# Changing a minibinder against ribosome-binding factor A

The target is ribosome-binding factor A from an unclassified Helicobacter.

Target sequence: MNIKILKTQSILQEALQEALYMLDDTRLNTLNITRVKCSNGKEFAKVYLDPAPIQKEKKEAILKMLKKANNTIRQYLQTSLSWYKTPQLSYEFDNSLENINKLESIFKQIKQKQENKGENRNKK

Starting minibinder sequence: NPPEYYIIFRRAIRAQMSVKELIRIARALGERGITVSKAAMAEFFAEHRRYMREMRRREERRNQ

A model of the two together, with the target as the first chain:
């Protein structure tokens, strides 16, 4: 795991959260980013959004609105980060927490064991 | 003189709170009738970014 990539993803996630907050559209400026995955060389970044507060039927429209706002969001990144090149952005809703719950937060709770080591969440 | 909520944000920045937490503070103030403008938040975000960069730099020097 490359420490530079982890720092890059953390910095990018915070700048993107700021960028969303700065939008005028209240359907977008209340979105929460759960994680960002950045490709080698910072050409592309996938932005994952918290699905919990969003009605299922509105999710596709929100992703389309984010795509239309992408130039504004990237301008914020360029101004805020002073990077040579900002990545192209794609957006999707994050279902990883739901999958973890399906894997039995109920019976694997005993797992406070772990797991694995886990734990720590993260990170990963 | 800057508005009194500037103290709240500077303390939050020095406590190394996340951007999400700074936004939560702004919303909580709004619920109490205190509006923090987008321009003010942009200044707090810029200050937060500078502070976090300096803290990472200090940590790197300490680990050498």
């Amino acid at each position: 795991m490359n420490i530079k990539i982890l720092k890059t993803q953390s910095i990018l996630q915070e700048a993107l959260q700021e960028a969303l907050y700065m939008l005028d559209d209240t359907r977008l400026n209340t979105l929460n980013i759960t994680r960002v995955k950045c490709s080698n060389g910072k050409e592309f970044a996938k932005v994952y959004l918290d699905p919990a507060p969003i009605q299922k039927e509105k999710k596709e429209a929100i992703l389309k609105m984010l795509k239309k706002a992408n130039n504004t969001i990237r301008q914020y990144l360029q101004t805020s980060l002073s990077w040579y090149k900002t990545p192209q952005l794609s957006y999707e809703f994050d279902n990883s927490l739901e999958n973890i719950n399906k894997l039995e937060s109920i019976f694997k709770q005993i797992k406070q064991k772990q797991e694995n080591k886990g734990e720590n969440r993260n990170k990963k | 003189n800057p508005p009194e909520y500037y103290i709240i944000f500077r303390r939050a920045i020095r406590a190394q709170m996340s951007v999400k937490e700074l936004i939560r503070i702004a919303r909580a103030l709004g619920e109490r009738g205190i509006t923090v403008s987008k321009a003010a938040m942009a200044e707090f975000f810029a200050e937060h970014r500078r502070y976090m960069r300096e803290m990472r730099r200090r940590e790197e020097r300490r680990n050498q």

All structures and binding effects here are computed, not measured.

## 1. Val19Tyr

Val19, in the binder's second helix, makes a backbone hydrogen bond to target Glu14 and nestles against Glu14, Gln17 and Glu18. How would you describe the impact of Val19Tyr on binding?

Prediction: Strongly negative, most likely. No reliable pose emerges, perhaps because tyrosine overfills a space suited to valine. The starting design remains the parent sequence.

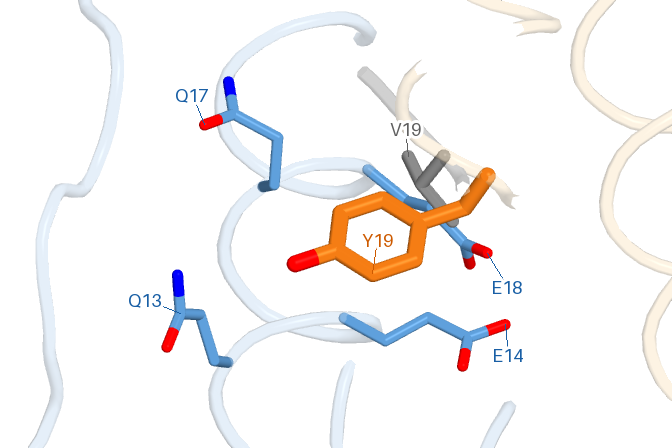
Val19Tyr beside target Gln13, Glu14, Gln17 and Glu18, with the old side chain gray, the new one orange and target residues blue. These views use one predicted model apiece and draw its polar contacts as dashes; a bond that most other predictions lack is treated as absent in the text.

## 2. Met41Leu + Ala42Tyr

In the binder's third helix, Met41 rests on target Tyr21 and Ala42 grazes target Met22. What's the likely effect of Met41Leu + Ala42Tyr?

Prediction: Likely a loss in binding, so the parent sequence stays. The pose is uncertain. Branched leucine may fit poorly, or tyrosine may crowd the surface.

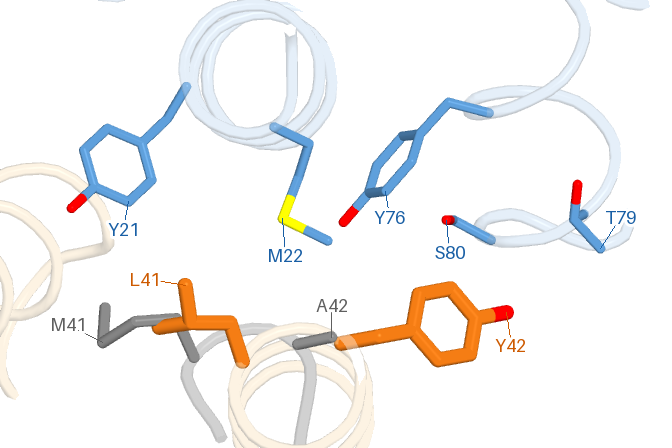
Met41Leu + Ala42Tyr near target Tyr21, Met22, Tyr76, Thr79 and Ser80.

## 3. Arg49Lys + Glu60Pro

Further along that helix, Arg49 forms a salt bridge with target Glu18 and touches target Ser80, while Glu60 pairs with target Lys7. How does Arg49Lys + Glu60Pro change affinity?

Prediction: Probably lowers it, and neither change is kept. The candidate has no dependable pose. Lysine offers fewer hydrogen bonds than arginine, and proline removes a charge and disrupts helices; either could matter.

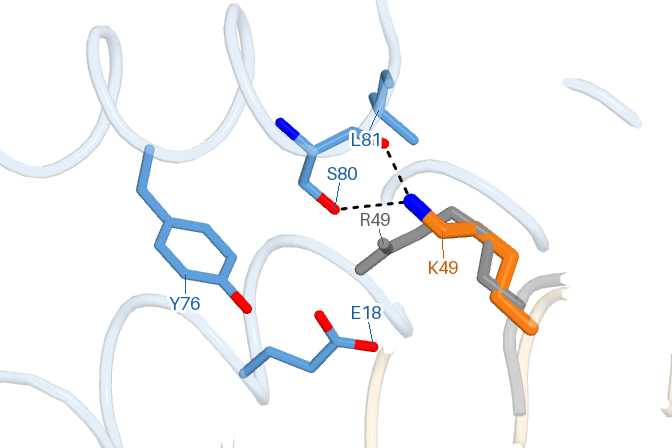
Arg49Lys near target Glu18, Tyr76, Ser80 and Leu81.

## 4. His48Arg

Binder His48, also in the third helix, only brushes target Glu14. Is His48Arg a gain or a loss for binding?

Prediction: Seemingly a gain, and this candidate becomes the parent sequence. Longer and reliably positive, arginine forms a salt bridge with Glu14, which apparently outweighs losing binder Val19's backbone hydrogen bond to that residue.

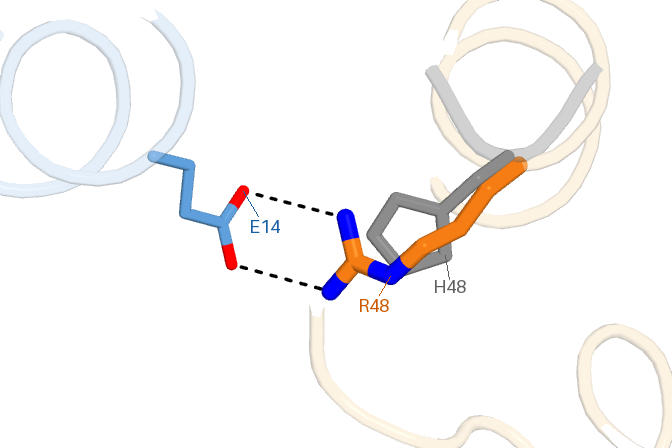
His48Arg beside target Glu14.

## 5. Ile23Leu + Met41Phe

Binder Ile23 and Met41 meet target Tyr21 from the second and third helices. Should Ile23Leu + Met41Phe go into the affinity-maturation round?

Prediction: No; it seems to undermine binding severely, leaving no trustworthy pose. Both replacements are hydrophobic, which suggests that shape matters around Tyr21, though their effects cannot be separated.

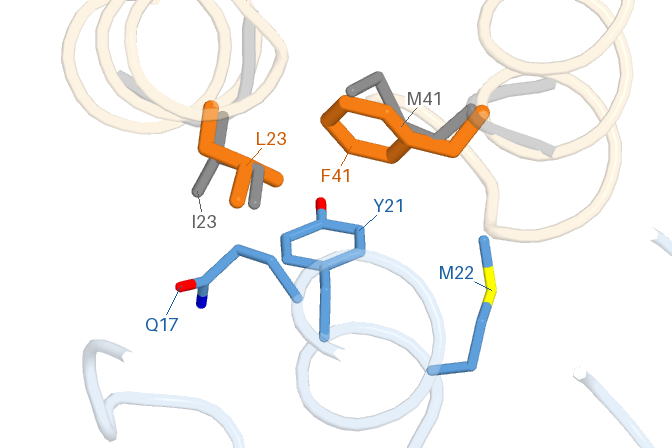
Ile23Leu + Met41Phe, laid onto the parent sequence's pose, near target Gln17, Tyr21 and Met22.

## 6. Ile23Ala

Binder Ile23 leans on target Tyr21. Is Ile23Ala likely to gain or lose affinity?

Prediction: Likely to lose a great deal, so isoleucine stays. The pose is unresolved. Alanine presumably leaves a gap where isoleucine covers the aromatic ring.

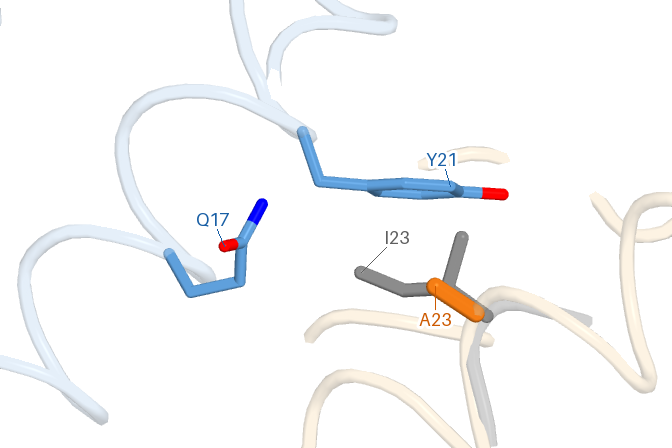
Ile23Ala near target Gln17 and Tyr21.

## 7. Arg48Tyr + Arg56Gln

Binder Arg48 pairs with target Glu14, while Arg56, later in the third helix, lies near the like-charged target Lys7. How would you describe the impact of Arg48Tyr + Arg56Gln?

Prediction: Very negative, most likely, and the pair is dropped. No convincing pose appears. Any repulsion relieved by glutamine may count for little beside a salt bridge that tyrosine cannot make.

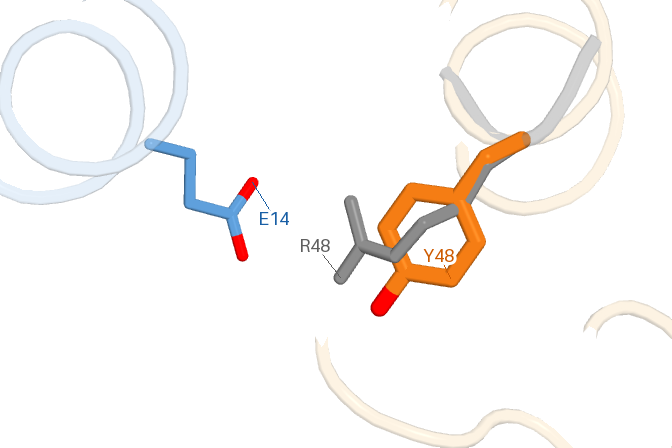
Arg48Tyr, laid onto the parent sequence's pose, beside target Glu14.

## 8. Lys20Thr

Lys20, in the binder's second helix, lies against target Gln17 and hydrogen-bonds to the backbone of target Ile33. What's the likely effect of Lys20Thr?

Prediction: Likely a loss in binding, so lysine stays. Threonine only skims Gln17 and appears too short to reach Ile33.

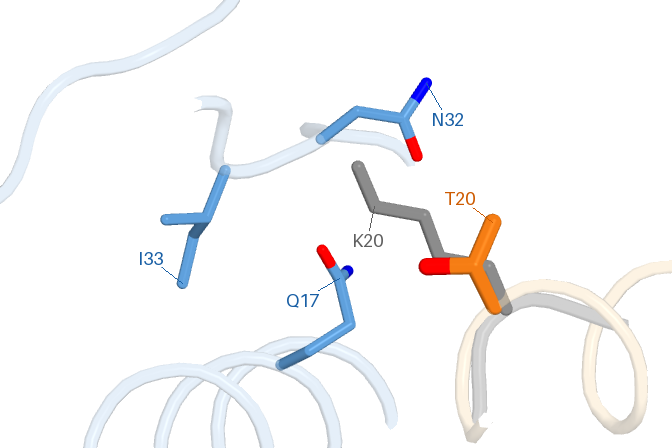
Lys20Thr near target Gln17, Asn32 and Ile33.

## 9. Lys20Arg + Ala42Leu

Binder Lys20 contacts target Gln17 and Ile33, and binder Ala42 now sits against target Met22. How does Lys20Arg + Ala42Leu change affinity?

Prediction: Probably raises it, giving a new parent sequence. Arg20 trades lysine's contacts for packing on target Asn32 and a salt bridge with target Asp50. Leu42 spans target Met22 and Tyr76, plausibly filling hydrophobic space. Either change could be responsible.

Elsewhere, binder Val19 regains its hydrogen bond, Arg48 packs against target Glu14, and Arg56 meets target Ile11, while binder Lys38 stops packing against target Tyr21.

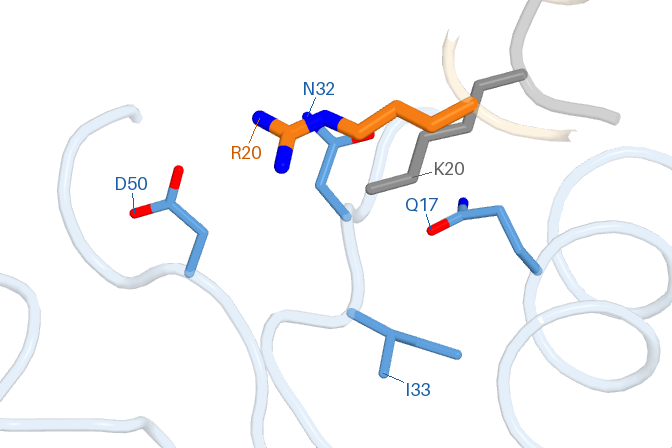
Lys20Arg near target Gln17, Asn32, Ile33 and Asp50.

## 10. Glu21Asp + Arg48Glu

Glu21, in the binder's second helix, has no lasting target contact; binder Arg48 packs and pairs with target Glu14. Is Glu21Asp + Arg48Glu a gain or a loss?

Prediction: Seemingly a heavy loss, with no credible pose, and it is set aside. Placing an acid opposite Glu14 probably turns attraction into repulsion, although aspartate could also weaken the helix.

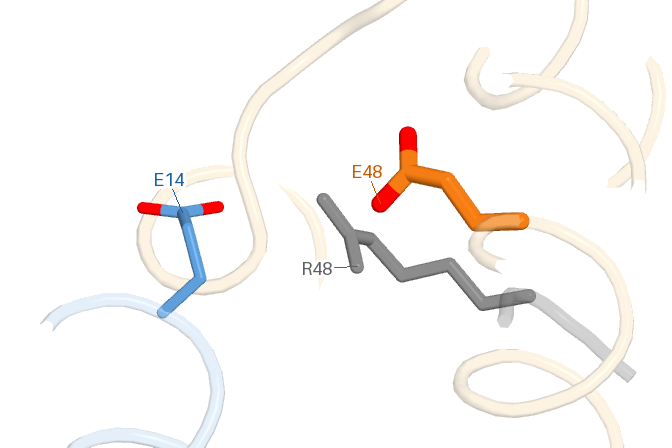
Arg48Glu beside target Glu14.

## 11. Arg27Lys + Phe45Leu

Arg27, in the binder's second helix, hydrogen-bonds to the backbone of target Asn29. Phe45, in the third, covers target Glu18, Tyr21 and Met22. Should Arg27Lys + Phe45Leu go into the affinity-maturation round?

Prediction: No; it seems to weaken binding sharply. The pose is indeterminate. Both replacements are smaller, so either reach or surface coverage may suffer.

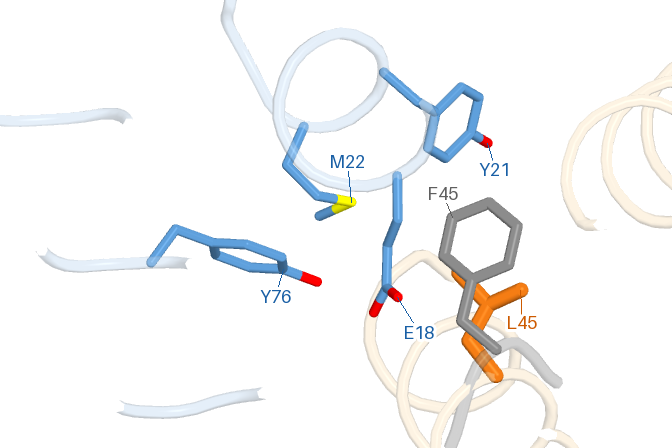
Phe45Leu near target Glu18, Tyr21, Met22 and Tyr76.

## 12. Tyr6Arg + Met17Lys

Neither Tyr6, in the binder's first helix, nor Met17, in the following loop, touches the target consistently. Is Tyr6Arg + Met17Lys likely to gain or lose affinity?

Prediction: Likely to gain substantially, and this becomes the parent sequence. Neither new residue makes a steady contact, so the contacts do not explain the result. Effects on the binder's fold or overall charge are possible.

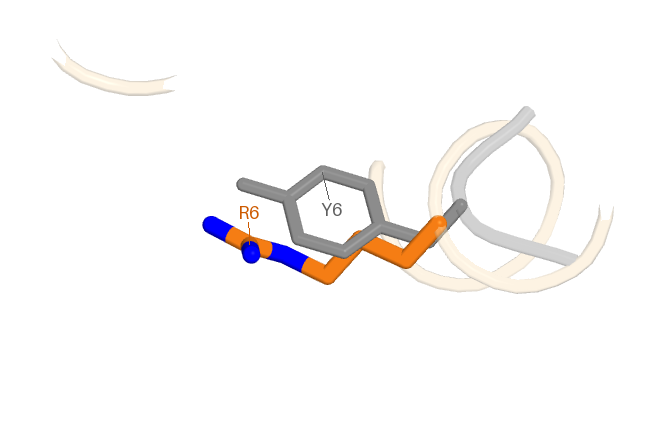
Tyr6Arg, with no target residue close enough to draw.

## 13. Arg20Lys + Thr35Glu

Binder Arg20 now rests on target Asn32 without the Asp50 salt bridge. Thr35, in a binder loop, has no steady target contact. How would you describe the impact of Arg20Lys + Thr35Glu?

Prediction: Negligible, most likely, so the parent sequence stands. Lys20 touches target Gln17 and Asn32 and hydrogen-bonds to Ile33's backbone, while binder Glu35 finds no partner. Either long, positive side chain seems to serve at position 20.

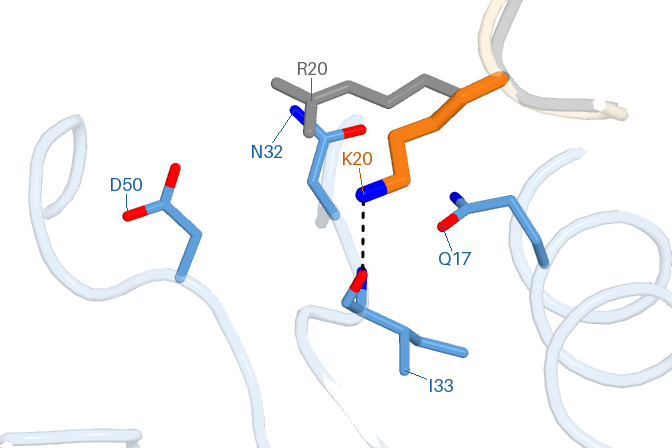
Arg20Lys near target Gln17, Asn32, Ile33 and Asp50.

## 14. Phe45Leu + Arg56Tyr

Binder Phe45 covers target Glu18, Tyr21 and Met22, and binder Arg56 just reaches target Ile11. What's the likely effect of Phe45Leu + Arg56Tyr?

Prediction: Likely a large loss in binding; neither is retained. Tyr56 packs against Ile11, but Leu45 misses Met22. Binder Leu42 shifts from target Tyr76 to Tyr21, and binder Arg27 loses its hydrogen bond. New bonds from binder Lys38 and Arg53 to the target backbone apparently cannot compensate. Both candidates containing Phe45Leu fare poorly, suggesting that the ring matters, though neither isolates it.

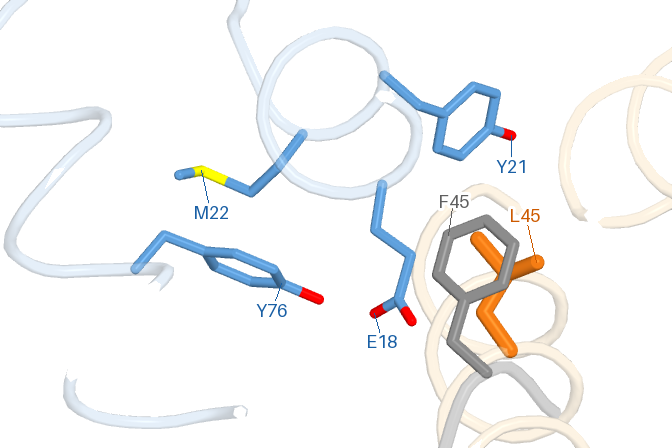
Phe45Leu near target Glu18, Tyr21, Met22 and Tyr76.

## 15. Ala26Arg + Arg48Gln

Ala26, in the binder's second helix, grazes target Tyr21, and binder Arg48 pairs with target Glu14. How does Ala26Arg + Arg48Gln change affinity?

Prediction: Probably lowers it greatly, so the parent sequence is unchanged. Arg26 packs against and hydrogen-bonds to Tyr21, but neutral Gln48 scarcely meets Glu14. Binder Arg27 and Lys38 also lose their hydrogen bonds to the target backbone. The missing salt bridge, crowding by Arg26, or both could be the cause.

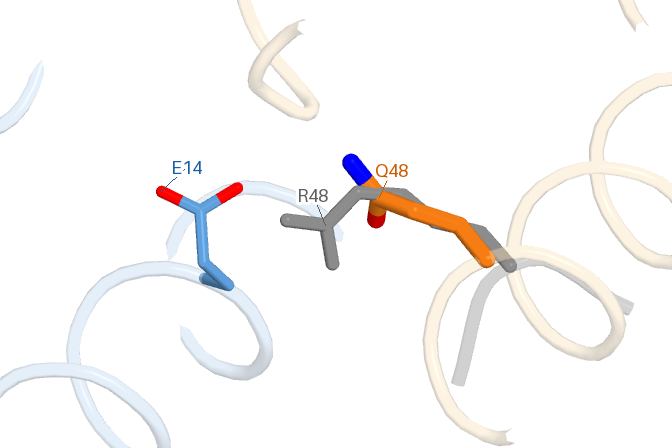
Arg48Gln beside target Glu14.

## 16. Arg20Asn + Arg56Lys

Binder Arg20 lies against target Asn32, and binder Arg56 lightly touches target Ile11. Is Arg20Asn + Arg56Lys a gain or a loss?

Prediction: Seemingly a major loss, and it is discarded. Asn20 contacts target Gln17 instead, and Lys56 approaches the positive target Lys7. Target Glu14 loses its hydrogen bond with binder Val19 and its packing with Arg48. Shorter reach at position 20 and charge repulsion may both contribute.

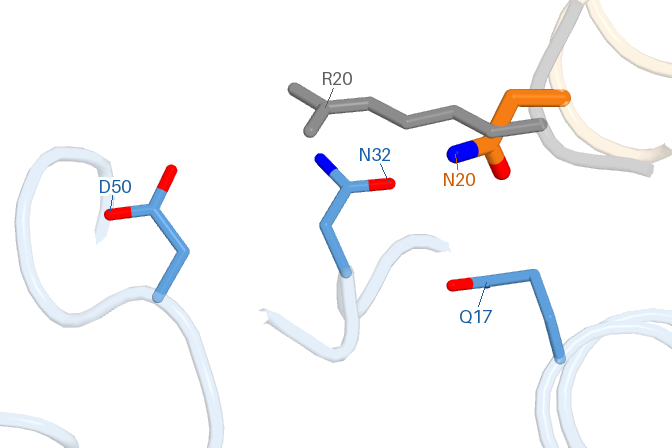
Arg20Asn near target Gln17, Asn32 and Asp50.

## What this target wants from a binder

The best design is candidate 12, carrying Tyr6Arg + Met17Lys + Lys20Arg + Ala42Leu + His48Arg. It has a confidently modelled interface and is predicted to bind far better than the starting design.

Its sequence: NPPEYRIIFRRAIRAQKSVRELIRIARALGERGITVSKAAMLEFFAERRRYMREMRRREERRNQ

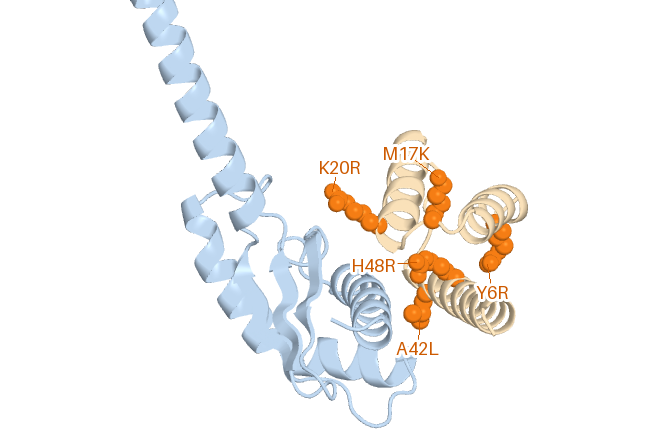
The whole final complex, with the target pale blue, the binder pale orange and side chains that differ from the start as orange spheres.

The predictions favor closely fitted hydrophobic side chains: binder Ile23, Met41 and Phe45 around target Tyr21, Leu42 against target Met22 and Tyr76, and compact Val19 beside target Glu14, Gln17 and Glu18.

Around that core, they favor long, positive side chains. Binder Arg48 and Arg49 pair with target Glu14 and Glu18, Arg27 and Lys38 hydrogen-bond to the target backbone, and position 20 accepts arginine or lysine. Binder Arg6 and Lys17 are favored together, for reasons the contacts leave open.

The clearest things to avoid are a bulky ring at binder position 19 and short side chains at 20 or 23. Paired changes also argue, less directly, against replacing Met41 or Phe45, giving up the positive charge at 48, or putting proline in the third helix.